# Side-chain swaps in a nanobody against a Halomonas Mor transcription activator family protein

The binder covered a largely helical surface of its target, a Mor transcription activator family protein from Halomonas, where a patch of leucine, alanine and valine lay among glutamates and lysines. All structures were computed, and each outcome was judged from the modelled interface rather than measured.

Target sequence: MEQSLDEISIADAYLEGVITDDDLLAESGENFGALVVACGEMAARLVDAYGGTRLYVPCRLDPGGQLAQALGEQSAQTLIDLCEREDVGVPRLMSLRRTIRNQKIVALRETGAAPAKLALHFNLTERQIHSIVRQHRIQAKA

Starting nanobody sequence: QVQLVESGGGLVQAGGSLRLSCAASGSTSGIILMGWYRQAPGKQRELVAAILIGYSSLYADSVKGRFTLSRDNAKNTVYLQMNSLKPEDTAVYYCNVYQKGAYWGQGTQVTVSS

The two are predicted to dock like this:
Amino acid sequence: MEQSLDEISIADAYLEGVITDDDLLAESGENFGALVVACGEMAARLVDAYGGTRLYVPCRLDPGGQLAQALGEQSAQTLIDLCEREDVGVPRLMSLRRTIRNQKIVALRETGAAPAKLALHFNLTERQIHSIVRQHRIQAKA
Amino acid sequence: QVQLVESGGGLVQAGGSLRLSCAASGSTSGIILMGWYRQAPGKQRELVAAILIGYSSLYADSVKGRFTLSRDNAKNTVYLQMNSLKPEDTAVYYCNVYQKGAYWGQGTQVTVSS
């Protein structure tokens, strides 16, 4: 029921300033958190490409390889420089994805988009749309 | 603060095309969506299309397949390419950006004659 969360891009949100290093760190373990501290952009790209998996980091970048295509050449080289020949557990950041999705839903409701349209677009029910908006309103008052 | 400058509206015959643009300036970090709404006389404002940062774009059913929303990130400009225009598309079109709250353009008139 939360398949739309996998479609949220952490890297896009990071690059656009919607989320920060602190947001990434809040849901990261110690090992992945060190990558966030070193380079938040690379870490966000890792989440999009490898979230929920364990990634073996090679000792050299293959410019045409999967890692370079997934992260971009610069981020892939940064990862290698930090973690060559290590396994890296990459979190999914599901709580953060939910927060980002819900921000979009609230924004669209405030500008007049119909709940039924949002339910279809985000793969939710109208009841869930109403609940998300209500929870945001409660939190804004707190 | 975000400032929005719209352009590209006008009069066009049915079946024709127009391209609307909206340039955003100011403090543009943290924008979560950019899009277009429209309001015809006597009707409520309705969503036409929105770019949802980090997620798939949203289109009104009535414009899907005919309108295309795109973004030039380098210029912080969003475009609405409107093809196969119908008289029913006649409205004032408003650019919208959402950050911590909604920002709206002044609106640009699109008139489609039969």
């Amino acid at each position: 029921m939360e398949q739309s969360l996998d479609e949220i891009s952490i890297a896009d949100a990071y690059l656009e300033g919607v989320i920060t290093d602190d947001d990434l760190l809040a849901e990261s373990g110690e090992n992945f958190g060190a990558l966030v501290v070193a380079c938040g952009e690379m870490a966000a790209r890792l989440v999009d490409a490898y979230g929920g998996t364990r990634l073996y980091v090679p000792c050299r970048l293959d410019p045409g390889g999967q890692l370079a295509q997934a992260l971009g050449e610069q981020s892939a080289q940064t990862l290698i420089d930090l973690c060559e020949r290590e396994d890296v557990g990459v979190p999914r950041l599901m709580s953060l994805r939910r927060t980002i999705r819900n921000q979009k839903i609230v924004a669209l409701r405030e500008t007049g988009a119909a709940p039924a349209k949002l339910a279809l677009h985000f793969n939710l029910t109208e009841r869930q749309i109403h609940s998300i908006v209500r929870q945001h309103r409660i939190q804004a008052k707190a | 603060q975000v400032q929005l400058v719209e352009s590209g509206g006008g009069l066009v015959q049915a079946g024709g095309s127009l391209r609307l643009s909206c340039a955003a300036s100011g403090s543009t970090s943290g924008i979560i969506l950019m899009g277009w709404y429209r309001q015809a006389p006597g009707k409520q404002r309705e969503l036409v299309a929105a770019i949802l940062i980090g997620y798939s774009s949203l289109y009104a059913d009535s414009v899907k397949g005919r309108f295309t929303l795109s973004r030039d990130n380098a210029k912080n400009t969003v475009y609405l390419q409107m093809n196969s225009l119908k008289p029913e598309d006649t409205a004032v079109y408003y650019c919208n950006v959402y950050q911590k709250g909604a920002y709206w353009g002044q609106g640009t008139q699109v008139t489609v004659s039969s």

Residues are numbered sequentially along each chain, not by an antibody scheme. At the start, the binder's first loop, CDR1, placed Gly30 at target Glu16 and Leu33 against target Ala107 and Leu108. CDR2 lay across target Lys104, Leu108, Lys117 and His121, while Tyr98 of CDR3 met target Ala107 and Glu110. In the binder's framework, Tyr37 and Trp104 contacted target Thr111, and Asp61 and Arg71 formed salt bridges with target Lys117 and Glu16, respectively.

(1) Leu33Ala with Ser57Leu gave a predicted gain, and both swaps were carried forward. Alanine gave up the leucine's contacts with target Ala107 and Leu108, while position 57 still only grazed target His121. Binder Ile53 gained packing against target Ala13 and Val18, although other CDR2 contacts were lost. A smaller residue at 33 may have let the binder settle differently, but neither swap was tested alone.

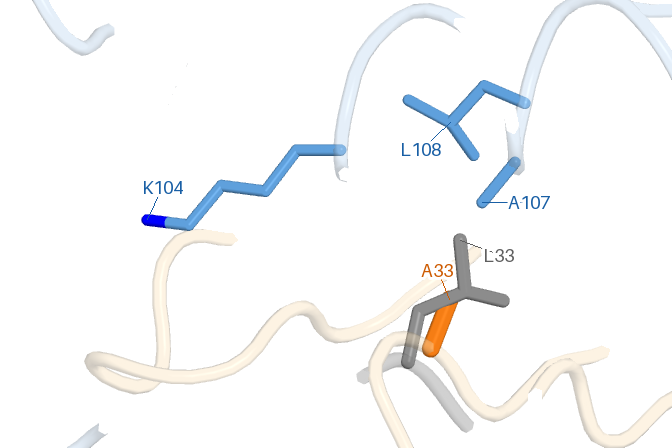
Leu33Ala beside target Lys104, Ala107 and Leu108, with the old side chain gray, the new one orange and target residues blue. In every panel, a dashed line is a polar contact in that particular model; the discussion ignores those that don't recur across predictions.

(2) Leu52Phe and Tyr98Pro brought a large predicted loss. The variant could not be placed reliably on the target, so only the old contacts offered clues. Binder Leu52 had rested against target Lys104 and Leu108, where a ring might not fit. Proline could not reproduce the hydrogen bond from binder Tyr98 to target Glu110, and may also have distorted CDR3.

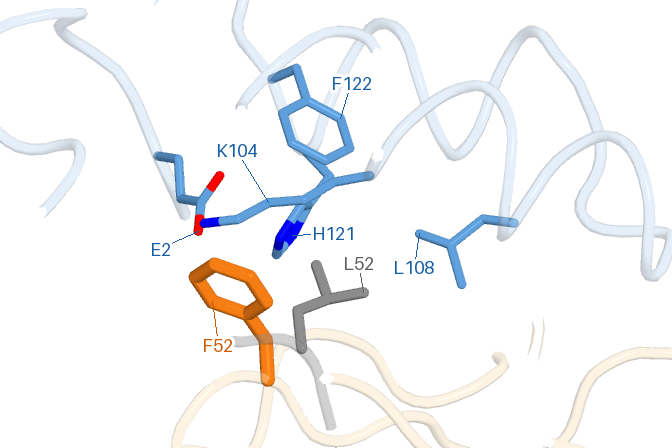
Leu52Phe, laid onto the earlier design's pose, near target Lys104, Leu108 and Phe122.

(3) The predicted effect of Ile32Met with Gly54Lys was strongly negative, and no dependable binding geometry emerged. Binder Ile32 had sat against target Val18, Gln103 and Lys104, a site that flexible methionine might fill less well. Lysine added bulk at binder position 54, where the loop may have relied on glycine's backbone freedom.

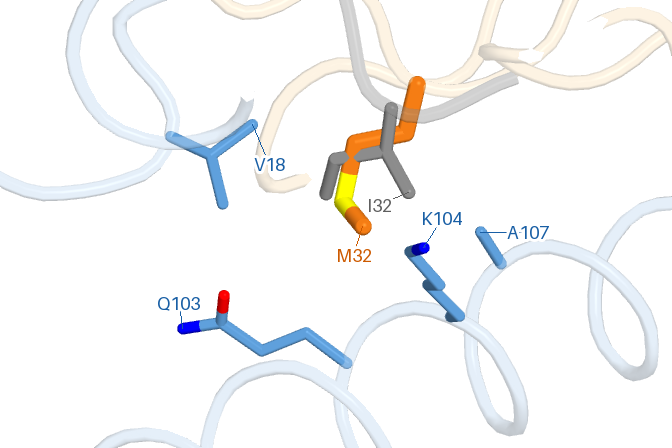
Ile32Met with target Val18, Gln103, Lys104 and Ala107.

(4) Ile53Val and Lys100Arg were predicted to strengthen binding, and both entered the best design so far. Valine, one carbon smaller, kept the packing against target Ala13, Glu16, Val18 and Lys104, along with the backbone hydrogen bond to that lysine. Binder Gly54 gained a backbone hydrogen bond to target Asp12. Position 100 had no persistent contact before or after, making a better CDR2 fit the likelier, though unproven, explanation.

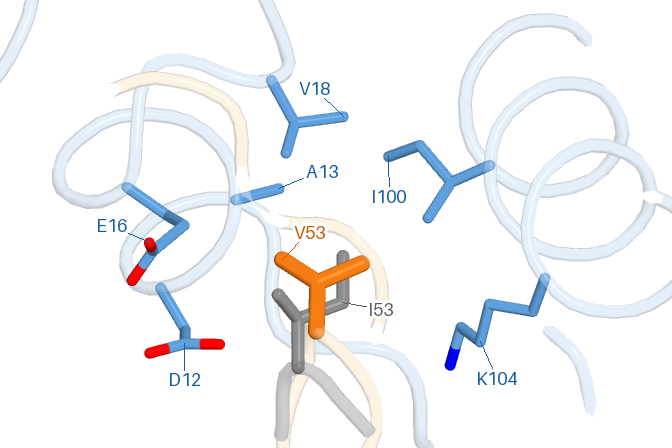
Ile53Val among target Asp12, Ala13, Glu16, Val18 and Lys104.

(5) Combining Gly30Ala with Leu58Lys was expected to hurt greatly, and left the binder's placement uncertain. Binder Leu58 had lain against target Lys117 and His121, so lysine there could have set two positive charges together. The alanine seemed less suspect, since binder Gly30 had bonded to target Glu16 through backbone atoms that alanine shares.

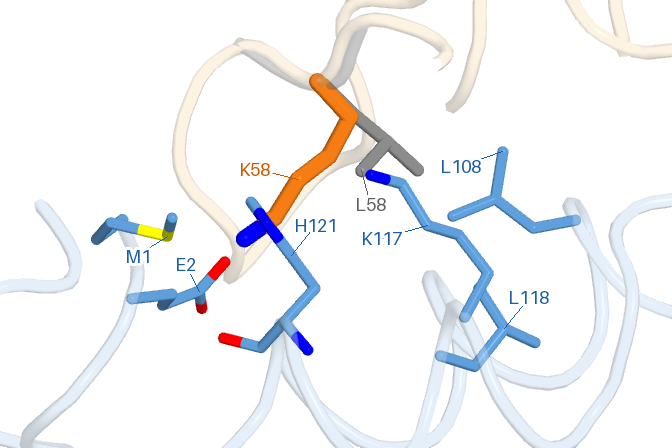
Leu58Lys, superimposed on the earlier design's pose, near target Leu108, Lys117 and His121.

(6) Ala33Leu and Val53Ile, which restored two starting residues, were predicted to weaken binding. Leucine recovered its contacts with target Ala107 and Leu108, but position 53 lost target Ala13, and binder Gly54 lost its bond to target Asp12. In agreement with trials 1 and 4, the smaller pair appeared to seat the loops better, even though leucine touched more of the target than alanine.

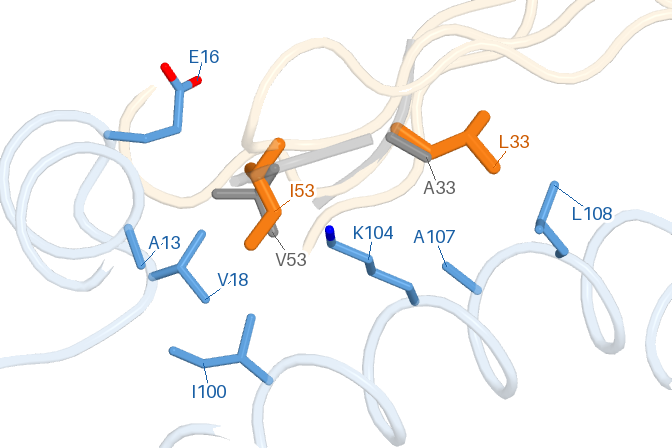
Val53Ile and Ala33Leu with target Ala13, Val18, Ala107 and Leu108.

(7) A predicted loss followed Leu52Ala and Leu57Arg. Alanine still reached target Lys104 but no longer Leu108, while the arginine only brushed target His121. Hydrogen bonds to target Glu2, Asp12 and Glu110 also disappeared elsewhere. Removing the hydrophobic contact between two leucines was a plausible cause, although the added charge could not be excluded.

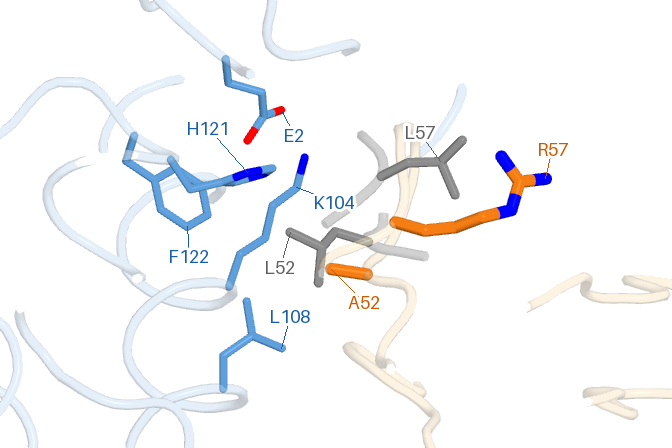
Leu52Ala and Leu57Arg with target Lys104, Leu108 and His121.

(8) Ser29Leu with Gly30Arg was predicted to destabilize the complex. Arginine kept the backbone bond to target Glu16 and added packing and a hydrogen bond at target Gly17, while the leucine made little contact. Across the interface, binder Leu58 lost its packing against target Lys117, suggesting that the new CDR1 contacts came at a cost to the overall fit.

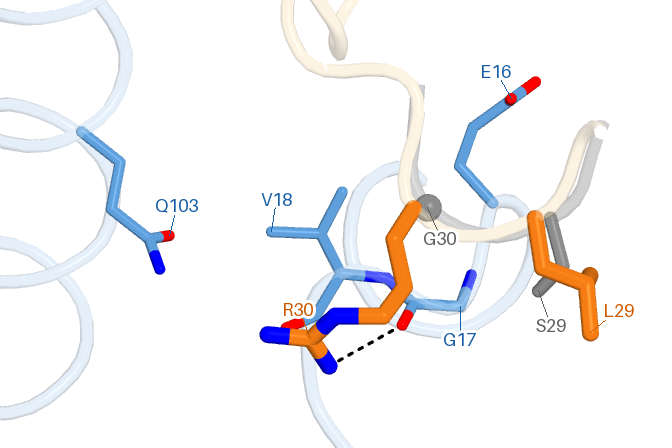
Gly30Arg and Ser29Leu beside target Glu16, Gly17 and Val18.

(9) Leu58Val and Tyr98Ile produced a large predicted loss, with no trustworthy model of the complex. Valine shortened the side chain that had reached target Lys117 and His121. Isoleucine lacked the ring and hydroxyl with which tyrosine had engaged target Ala107 and Glu110. Either change could have been responsible.

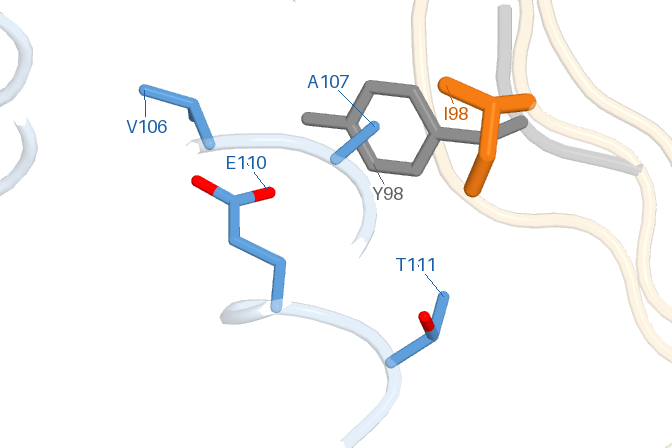
Tyr98Ile, laid onto the earlier design's pose, near target Ala107, Glu110 and Thr111.

(10) For Ile31Val with Ser56Thr, the predicted effect was negative. Valine gained packing and a backbone hydrogen bond at target Glu16, while threonine exchanged the serine's bonding partners, target Glu2 and His121, for Gln3 and Lys104. Binder Leu58 and Tyr59 both lost their hold on target Lys117, which may have outweighed the additions.

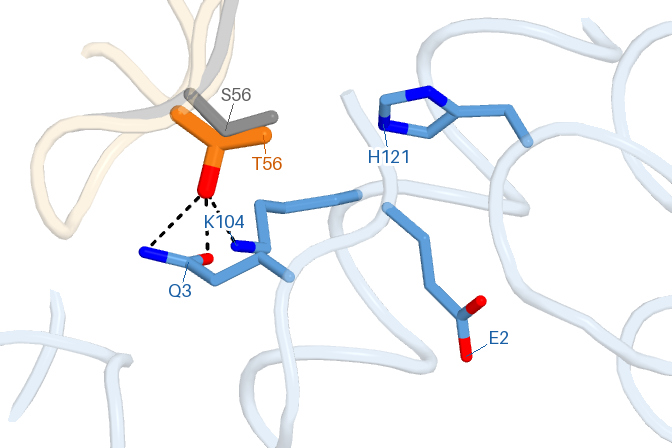
Ser56Thr among target Glu2, Gln3, Lys104 and His121.

(11) Gly30Phe and Tyr55Phe were expected to hurt binding. Binder Phe30 retained the backbone bond to target Glu16 and leaned on Gly17, while binder Phe55 contacted target Ser9 as well as Asp12. However, binder Ile32 lost target Val18, and binder Tyr37 lost target Gly112. As in trial 8, bulk at position 30 accompanied local gains and losses farther away.

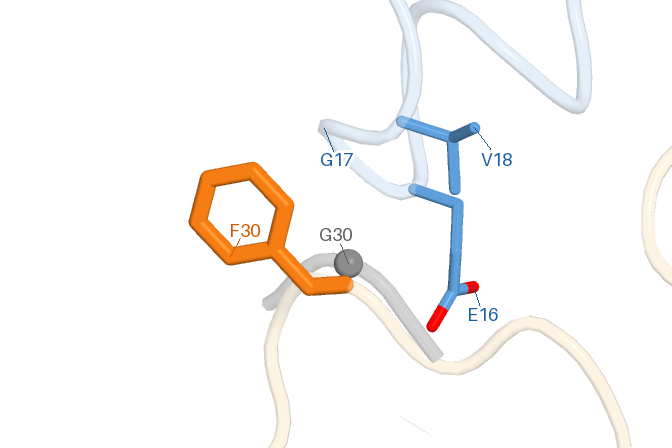
Gly30Phe beside target Glu16, Gly17 and Val18.

(12) Ala33Ser with Ala102Pro left predicted binding essentially unchanged, and neither swap was kept. Serine lay at the limit of contact with target Ala107, and proline only skimmed target Glu110 and Thr111. The alanines had made little or no contact themselves, which probably explained the tolerance for other compact residues.

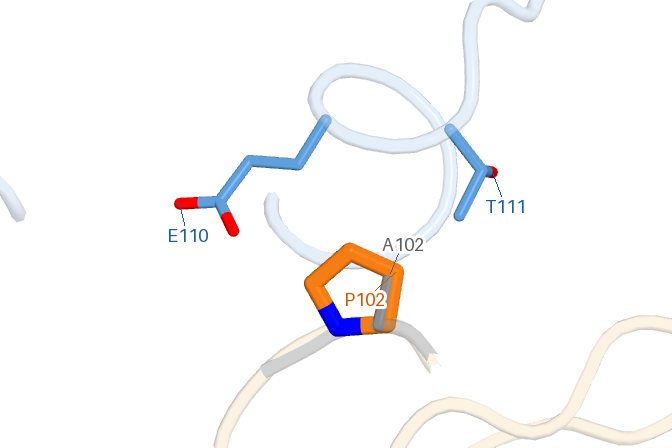
Ala102Pro near target Glu110 and Thr111.

(13) The predicted effect of Ser29Leu and Tyr55Gly was neutral, so the best design so far stood. Leucine gained packing against target Gly17, whereas glycine gave up the tyrosine's contact with target Asp12, to which binder Gly54 also lost its bond. Either the changes offset one another or the tyrosine ring had contributed little.

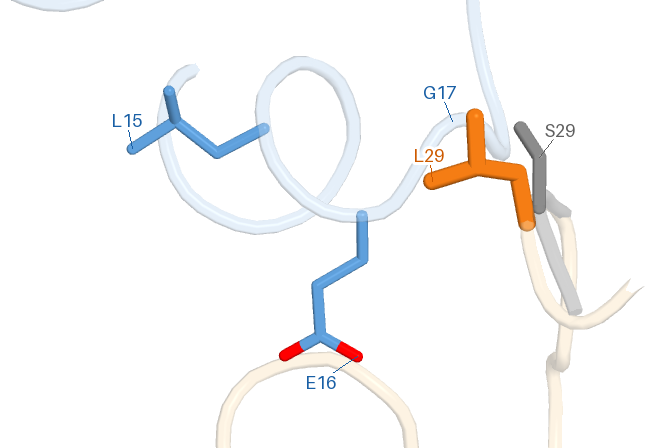
Ser29Leu beside target Leu15, Glu16 and Gly17.

(14) Tyr55Trp with Ser56Leu was predicted to weaken binding severely. Leucine could not replace the serine's hydrogen bonds to target Glu2 and His121, and tryptophan scarcely reached target Asp12. Other binder residues lost contacts with target Asp12, Gly112 and Lys117. Two larger hydrophobic side chains seemed poorly matched to this polar edge of the site.

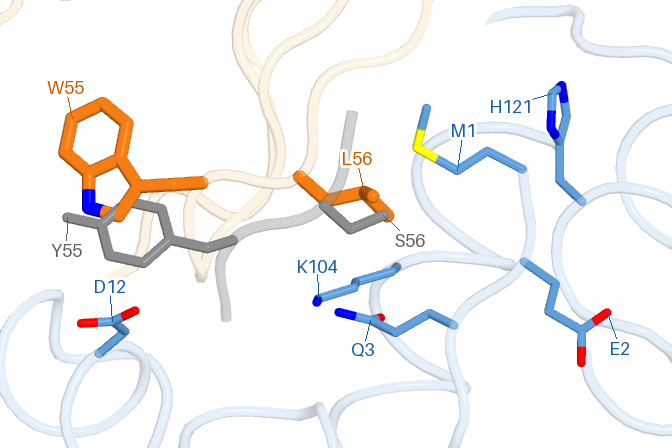
Ser56Leu and Tyr55Trp with target Glu2, Gln3, Asp12 and His121.

(15) Tyr55Gly and Leu58Phe made no appreciable difference to predicted binding and were not retained. Phenylalanine kept the leucine's contacts with target Lys117 and His121 and extended to Leu108, Ala113 and Leu118. Against this, the contacts with target Asp12 vanished, as did the backbone bond from binder Tyr59 to target Lys117. The site apparently had room for a ring, without a net benefit in this pairing.

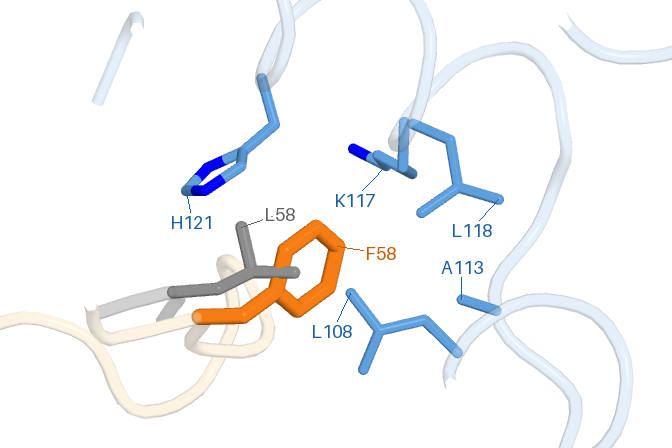
Leu58Phe among target Leu108, Ala113, Lys117, Leu118 and His121.

(16) Together, Leu52Val and Asn96Arg were predicted to destabilize the complex greatly, and no credible docked arrangement was obtained. Valine may have been too short to span target Lys104 and Leu108 as leucine had. Binder Asn96 had packed against target Thr111, as had binder Tyr37 and Trp104, so a long, charged arginine could have crowded that cluster.

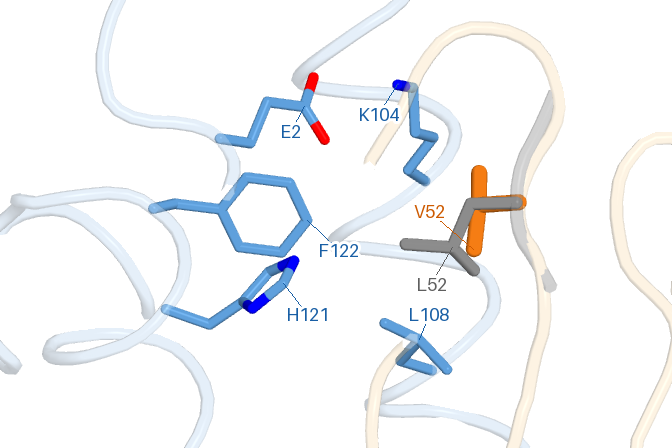
Leu52Val, superimposed on the earlier design's pose, near target Lys104, Leu108 and Phe122.

(17) Ile31Trp with Ser56His resulted in a predicted loss. Both residues made new contacts, tryptophan bonding to target Glu16 and histidine to target Met1 and Gln3 in addition to His121. Yet binder Val53 lost its packing against target Ala13 and Lys104, and binder Gly54 its bond to target Asp12. The larger residues may have displaced the middle of CDR2.

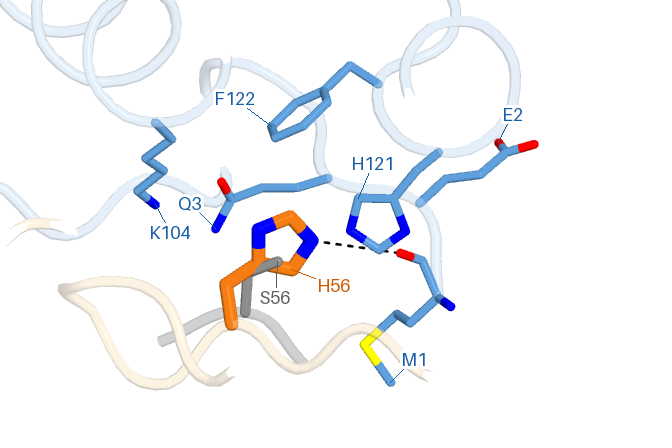
Ser56His among target Met1, Gln3, His121 and Phe122.

(18) Tyr55Gly and Tyr59Arg were predicted to stabilize the complex, and both were kept. Arginine preserved the backbone hydrogen bond to target Lys117, while contacts with target Asp12 and Ala13 were lost, so the contacts did not explain the gain. Tyr55Gly had appeared in two neutral pairs, which pointed toward Tyr59Arg without isolating it.

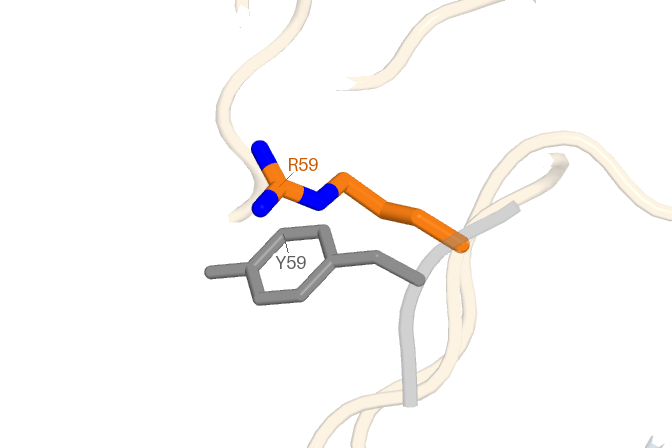
Tyr59Arg, with no target residue near enough to be drawn.

The design from trial 18 was the best overall, with a large predicted gain over the start and a confidently modelled interface. It carried Leu33Ala, Ile53Val, Tyr55Gly, Ser57Leu, Tyr59Arg and Lys100Arg.

Final sequence: QVQLVESGGGLVQAGGSLRLSCAASGSTSGIIAMGWYRQAPGKQRELVAAILVGGSLLRADSVKGRFTLSRDNAKNTVYLQMNSLKPEDTAVYYCNVYQRGAYWGQGTQVTVSS

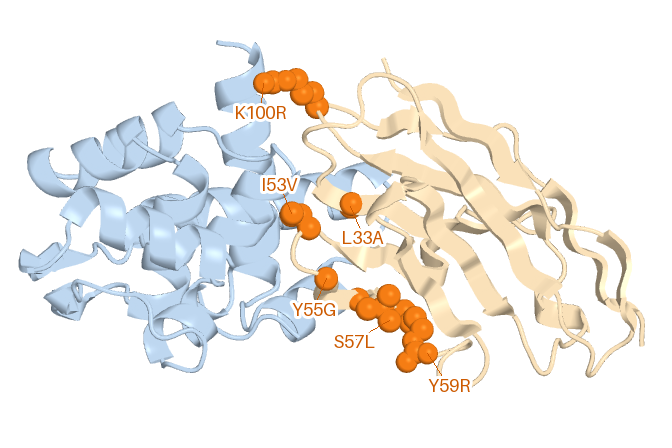
The final complex, with the target pale blue, the binder pale orange and side chains that differ from the start as orange spheres.

Against this target, the predictions favored a core of medium-sized hydrophobic side chains: binder Ile32 and Val53 on target Val18 and Lys104, and binder Leu52 and Leu58 around target Leu108, with phenylalanine also tolerated at 58. Binder Tyr98 supplied a ring and a hydrogen bond at target Ala107 and Glu110, and binder Tyr37, Asn96 and Trp104 surrounded target Thr111. Polar contacts bordered this core, from binder Gly30 and Arg71 to target Glu16, from binder Asp61 and the backbone of residue 59 to target Lys117, and from the small hydroxyl side chain of binder Ser56 to target Glu2.

Because swaps came in pairs, preferences at single positions remained inferences. On the binder, the predictions favored a small residue at 33, valine at 53, glycine at 30 and serine at 56, and did not require a ring at 55. They disfavored pairs that enlarged 30 or 56, resized Leu52, shortened or charged Leu58, or replaced Ile32, Asn96 or Tyr98. Added contacts at the rim repeatedly failed to improve predicted binding when existing contacts were lost in exchange.